# Antibody Fv variants against the bacterial sulfur carrier protein ThiS

ThiS target: MKVVINGKSKEIPQDISVKALLEEMGLGRDGVAVAVNRKVVPKSKHLTTGIPDGATIEVIRAVGGG

Starting Fv, with heavy chain (HC) and light chain (LC) each numbered sequentially: VH: QVQLQQSGSELVRPGASVKLSCKASGYTSTSSLMHWVKQRPGQGLEWIGTILLNPRKAYYDEKFKNKATLTVDTSSSTAFMQLSSLTSEDSAVYFCTRVTMTTDDKPLYMYWGQGTLVTVSA VL: QAVVTQESALTTSPGETVTLTCRSSTGAITKDHDVNWVQEKPDHFFTGLIGDTSNRIPGVPARFSGSLIGHKAALTITGAQTEDESVYFCALMLDSDWVFGGGTKLTVL

All structures and binding outcomes here are computed predictions, not measurements.

## 1. HC L33->K

Predicted binding after HC L33->K is worse than that of the reference, the best design so far and here the starting Fv. This CDR-H1 leucine rests against target L47 and T48. The lysine variant cannot be placed reliably, perhaps because a charge suits this largely nonpolar spot poorly.

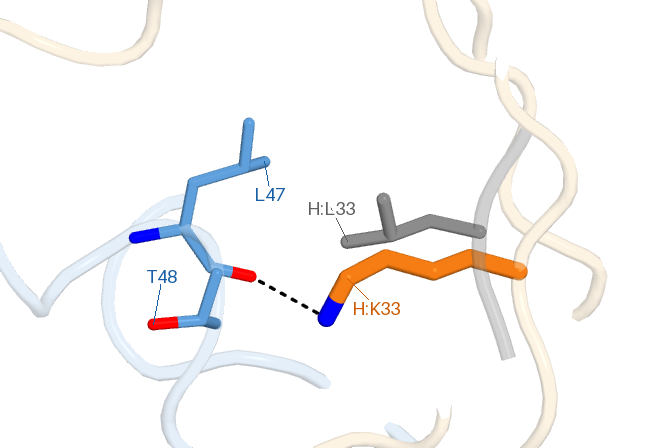
HC L33->K beside target L47 and T48, with the old side chain gray, the new one orange and target residues blue. Dashes in these pictures mark polar contacts in a single prediction; the text goes by what most predictions agree on, which may be fewer bonds.

## 2. HC H35->M

In the model, HC H35->M appears to be neutral. Neither side chain holds a lasting contact with ThiS. LC D34 picks up target K45 and T48 while HC L33, HC T50 and LC M93 give up some packing, and these shifts may cancel.

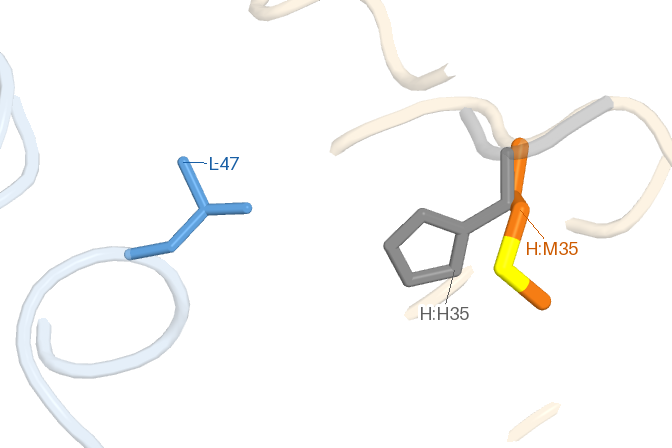
HC H35->M near target L47.

## 3. HC L52->R and HC L108->S

With HC L52->R and HC L108->S, predicted affinity probably stays level with the reference. In CDR-H2, the leucine only grazes the target, whereas arginine meets target A20 and forms a salt bridge with E23. In CDR-H3, serine loses the leucine's contact with target T48. A gain may offset a loss, but the pair cannot be separated.

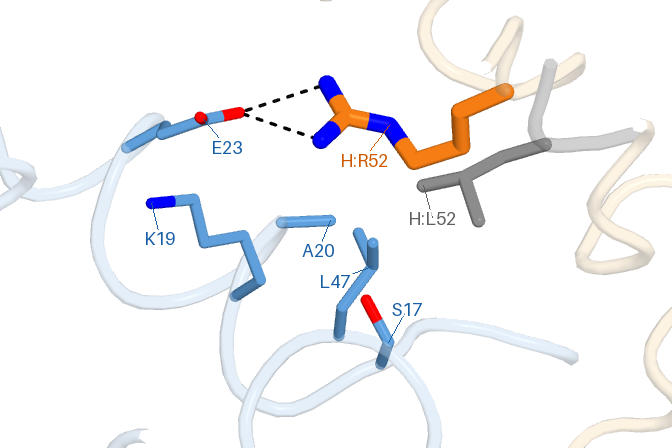
HC L52->R with target S17, K19, A20, E23 and L47.

## 4. LC H33->Q

The LC H33->Q variant is expected to keep the affinity of the reference. Both side chains at this CDR-L1 position merely brush target S44 and K45, so one polar residue can plausibly stand in for the other.

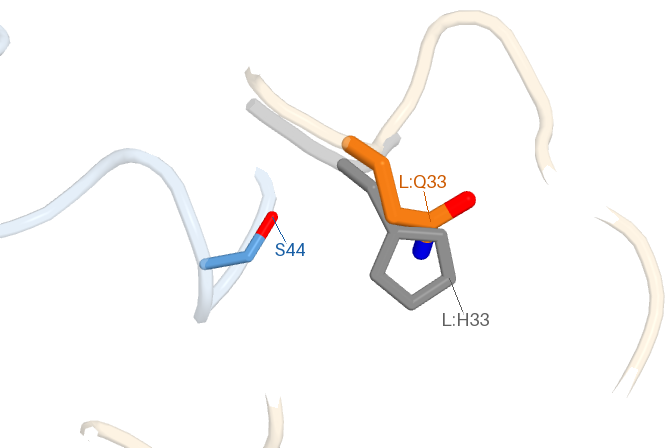
LC H33->Q near target S44.

## 5. LC M93->I

LC M93->I gives a looser predicted binder than the reference. The CDR-L3 methionine lies against target S44 and L47, and with isoleucine no dependable binding mode emerges. Both are hydrophobic, so shape is the likelier cause: a β-branched side chain may not fit where a flexible one does.

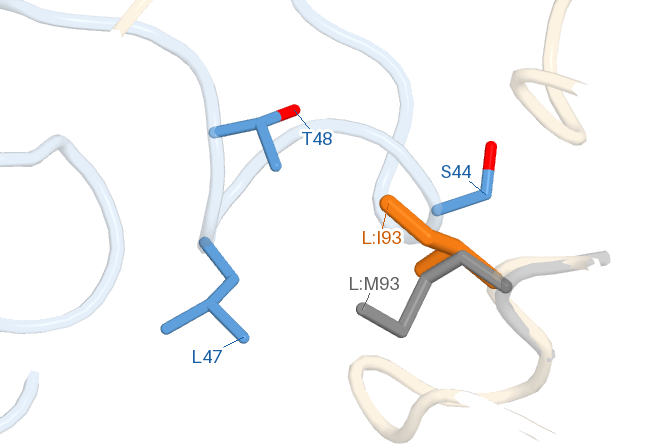
LC M93->I with target S44, L47 and T48.

## 6. HC S31->D and LC D52->T

Modelled binding after HC S31->D and LC D52->T is on par with the reference. The new CDR-H1 aspartate has only a faint contact with target D15, as might be expected of like charges. The CDR-L2 threonine loses the aspartate's salt bridge to target K45, which seems dispensable in this combination.

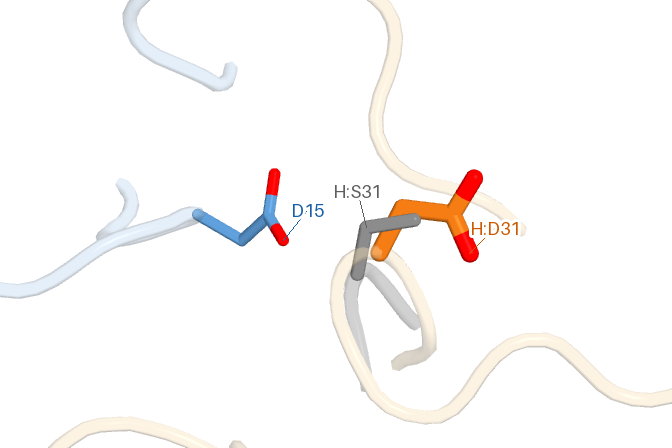
HC S31->D beside target D15.

## 7. HC Y59->A

HC Y59->A appears to compromise predicted binding. The CDR-H2 tyrosine lies across target K19, E23 and L47 and hydrogen-bonds to E23. Alanine offers neither the ring nor the hydroxyl, which probably explains why the model finds no settled complex.

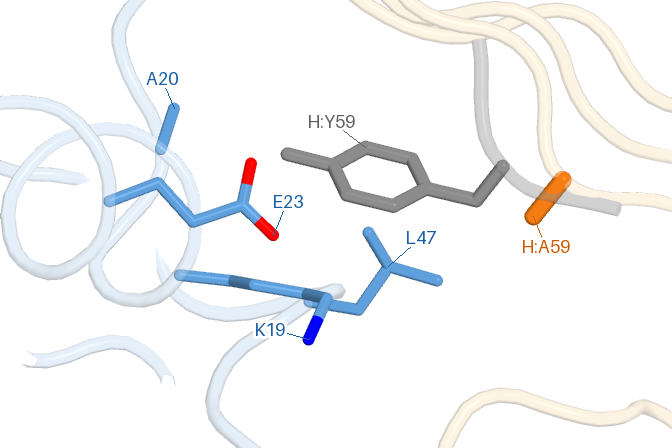
HC Y59->A with target K19, A20, E23 and L47.

## 8. HC D104->Q and HC D105->W

With HC D104->Q and HC D105->W, computed affinity probably sinks below the reference. In CDR-H3, D104 contacts target K39 and D105 skims it. The variant's placement is uncertain. Removing negative charge beside a lysine could be responsible, as could the tryptophan's bulk.

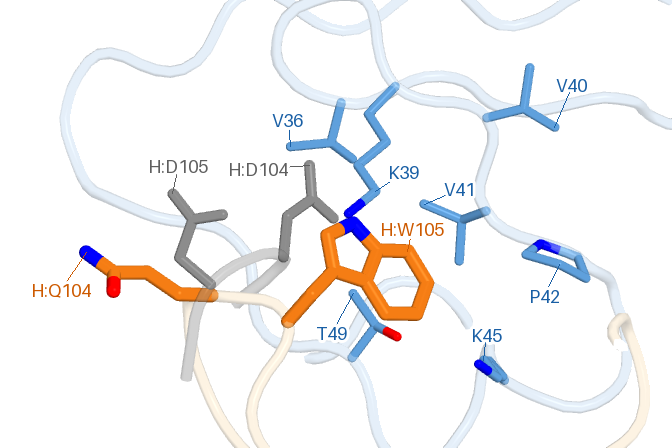
HC D104->Q and HC D105->W among target V36, K39, V40, V41, P42, K45 and T49.

## 9. HC T102->I

The HC T102->I variant is predicted to gain a great deal of affinity and becomes the reference. This CDR-H3 position keeps its backbone hydrogen bonds to target T48 and G50, and isoleucine adds side-chain contact with T48. It retains threonine's β-branching while replacing the hydroxyl with hydrocarbon, which plausibly supports the same backbone pairing with a better nonpolar fit.

Elsewhere, HC M101 reaches target I16, while HC L33 leaves L47 and HC M101 and L108 leave T48. LC D34 engages target K45 and T48, though it also does so in variant 2 without predicted benefit.

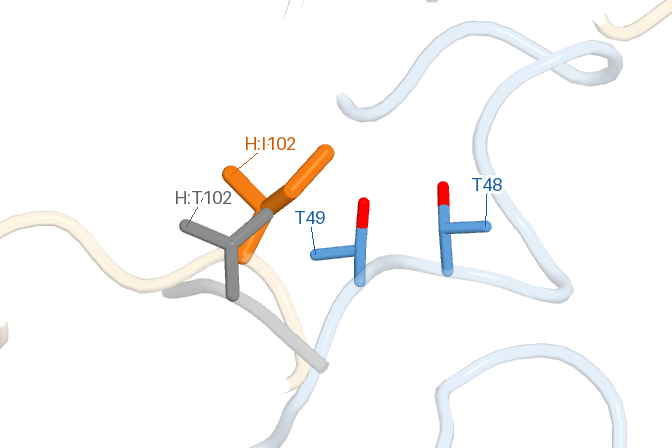
HC T102->I beside target T48 and T49.

## 10. HC S31->Y and HC L33->W

Together, HC S31->Y and HC L33->W give a far looser predicted binder than the reference. Tyrosine loses the serine's packing and hydrogen bond with target D15. Tryptophan touches target L47 as well as T48, but the hydrogen bonds from HC N54 to target Q14 and from LC S96 to target K19 disappear. The added CDR-H1 bulk may displace the Fv, though neither change can be blamed alone.

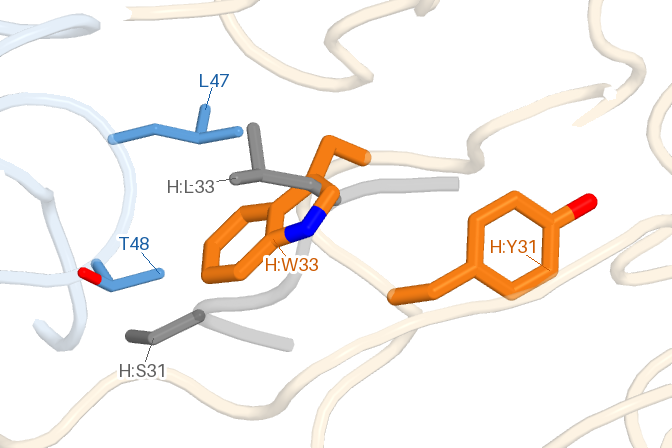
HC S31->Y and HC L33->W with target L47 and T48, the old binder laid onto the new pose.

## 11. HC Y59->P and HC I102->N

Predicted binding after HC Y59->P and HC I102->N is far worse than that of the reference. No trustworthy complex results. Proline removes the ring that spans target K19, E23 and L47, and asparagine puts a polar group where isoleucine meets target T48. Either could be costly.

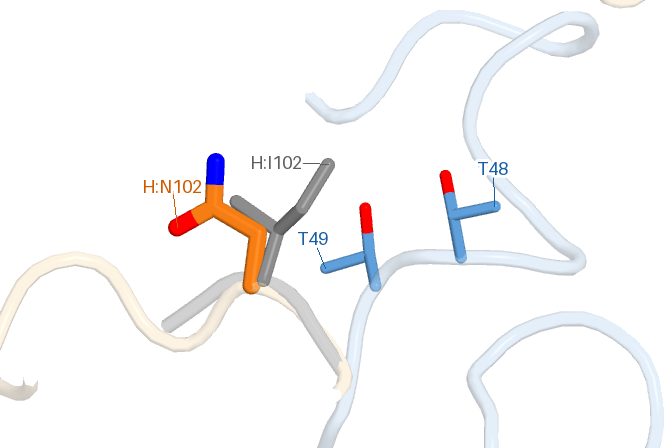
HC I102->N beside target T48 and T49.

## 12. HC T50->R

In the model, HC T50->R appears to compromise binding severely. The small CDR-H2 threonine sits against target L47, and the arginine variant has no well-defined pose. A long cation is probably hard to accommodate beside that leucine and the nearby target K19.

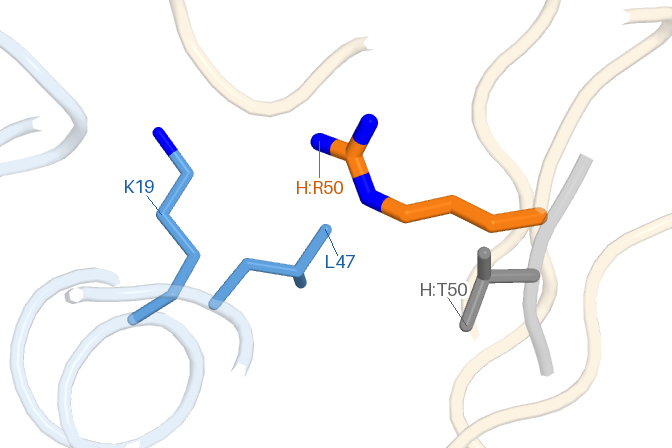
HC T50->R with target K19 and L47.

## 13. HC N54->S and HC M101->L

With HC N54->S and HC M101->L, predicted affinity probably rises above the reference, and both changes carry forward. In CDR-H2, serine keeps the hydrogen bond to the backbone of target Q14 and adds contact with D15. In CDR-H3, leucine retains target S17 and G50 but trades D15 and I16 for T48. HC L52 also settles against target S17 and L47, and HC T103 against P52. The more compact side chains may let the loops seat better, but their separate shares are unknown.

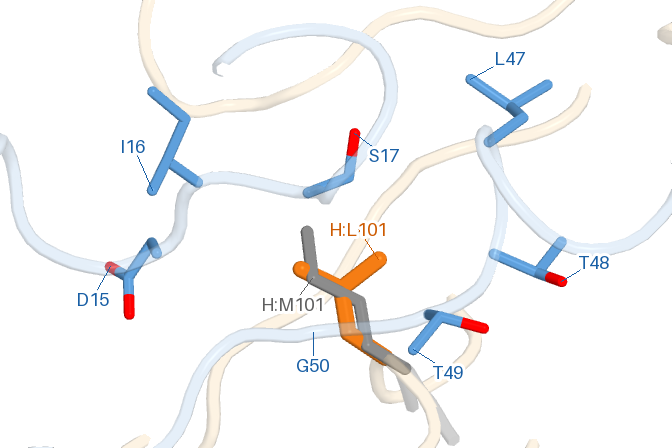
HC M101->L among target D15, I16, S17, L47, T48, T49 and G50.

## 14. HC Y59->Q

The HC Y59->Q variant is expected to lose much affinity. Glutamine still reaches target L47 but drops K19 and E23, including the hydrogen bond, and HC T50 loses L47. Together with alanine and proline, this suggests that the site needs tyrosine's broad ring and reach, and that a polar tip is insufficient.

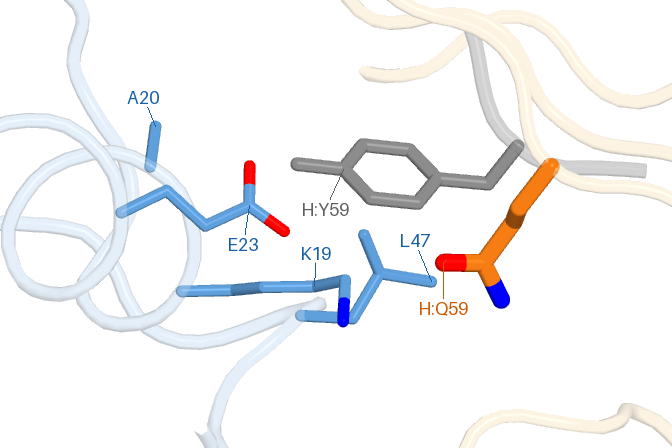
HC Y59->Q with target K19, A20, E23 and L47.

## 15. HC L33->Y

HC L33->Y yields a looser modelled binder than the reference. Tyrosine contacts target L47 in place of T48, and CDR-H2 shifts toward the target helix bearing A20, E23 and E24. HC S54 now hydrogen-bonds to target E24 instead of the Q14 backbone, and HC L52 leaves S17 and L47. As with lysine and tryptophan, a side chain longer than leucine seems to fit poorly.

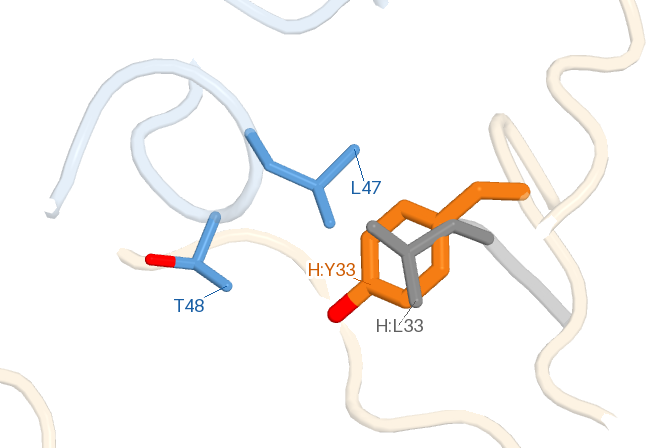
HC L33->Y with target L47 and T48, the old binder laid onto the new pose.

## 16. HC P55->V

Predicted binding after HC P55->V is better than that of the reference, which this variant replaces. Proline grazes target A20 and E24, while valine just as lightly touches P13 and I16, so direct contact explains little. Removing proline's constraint may let CDR-H2 resettle. HC S54 moves its hydrogen bond from the target Q14 backbone to that of D15, HC T30 hydrogen-bonds to D15, and HC L33 regains L47. HC L52 loses target S17 and L47.

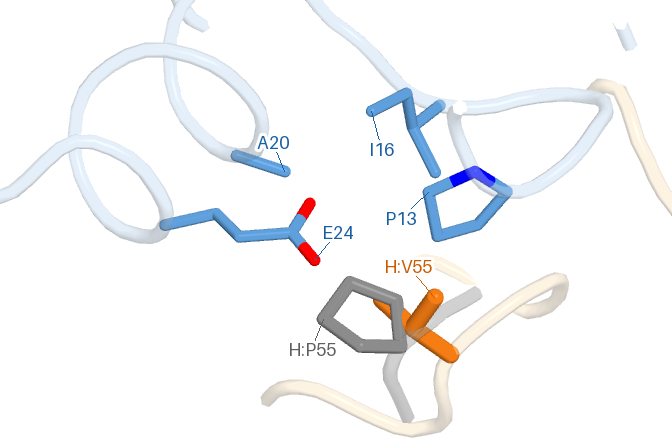
HC P55->V with target P13, I16, A20 and E24.

## 17. HC S31->A

HC S31->A appears neutral in the prediction. Alanine rests against target D15 just as serine does, suggesting that the hydroxyl is not needed here.

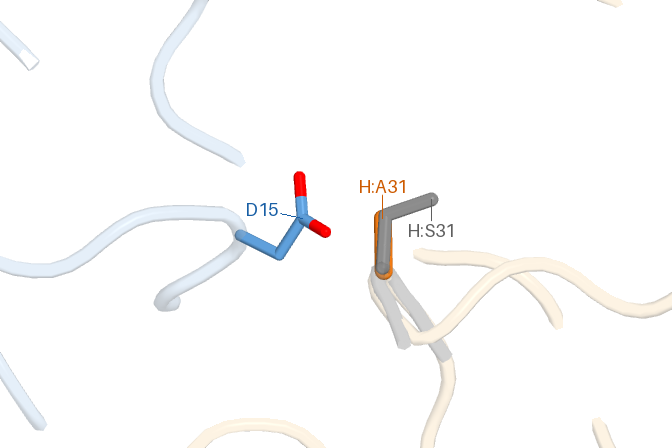
HC S31->A beside target D15.

## 18. LC S96->D

With LC S96->D, computed affinity probably stays level with the reference. The CDR-L3 serine touches and hydrogen-bonds to target K19. Aspartate forms salt bridges with K19 and R29, while HC T103 loses target P52. The cost of desolvating these charges may cancel their attraction.

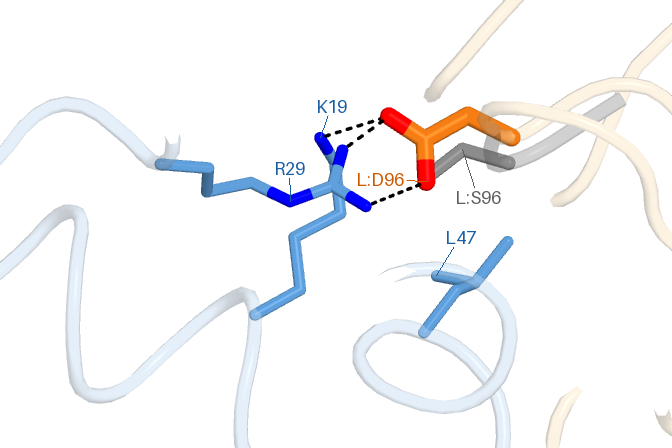
LC S96->D with target K19, R29 and L47.

## The resulting design

The best design is variant 16, carrying HC N54->S, P55->V, M101->L and T102->I. It is predicted to bind far better than the starting Fv, with a confidently modelled interface.

Final sequence: VH: QVQLQQSGSELVRPGASVKLSCKASGYTSTSSLMHWVKQRPGQGLEWIGTILLSVRKAYYDEKFKNKATLTVDTSSSTAFMQLSSLTSEDSAVYFCTRVTLITDDKPLYMYWGQGTLVTVSA VL: QAVVTQESALTTSPGETVTLTCRSSTGAITKDHDVNWVQEKPDHFFTGLIGDTSNRIPGVPARFSGSLIGHKAALTITGAQTEDESVYFCALMLDSDWVFGGGTKLTVL

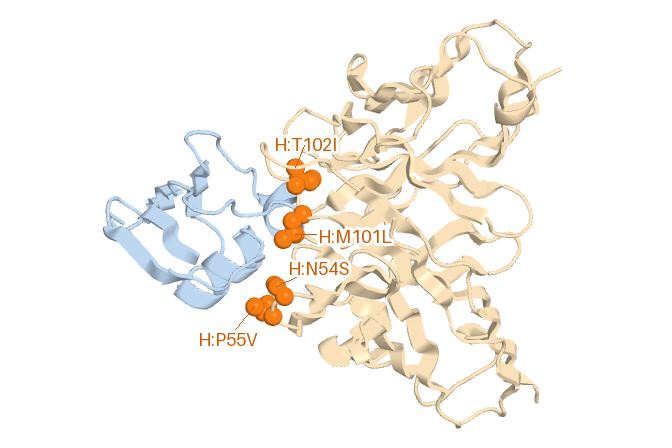
The final complex, with the target pale blue, the binder pale orange and side chains that differ from the start as orange spheres.

## What ThiS wants from a binder

The predictions favor close nonpolar packing around target L47 and T48. HC 102 pairs its backbone with target T48 and G50, and isoleucine there gives the largest gain. Beside it, HC L101 covers target I16, S17, T48 and G50. HC Y59 should stay, spanning target K19, E23 and L47, since every variant replacing it fares worse. Leucine at HC 33, threonine at HC 50 and methionine at LC 93 are also preferred to the alternatives tried.

Near target D15, the model favors small residues, with serine or alanine at HC 31 and serine at HC 54, the latter tested only alongside HC L101. Valine is preferred to proline at HC 55. The acidic residues HC D104, LC D34 and LC D52 complement target K39 and K45, but variants that add salt bridges elsewhere bring no net predicted gain.

The predictions argue against long cations beside target L47, aromatic bulk at HC 33, and replacing the HC D104 and D105 pair with larger neutral residues.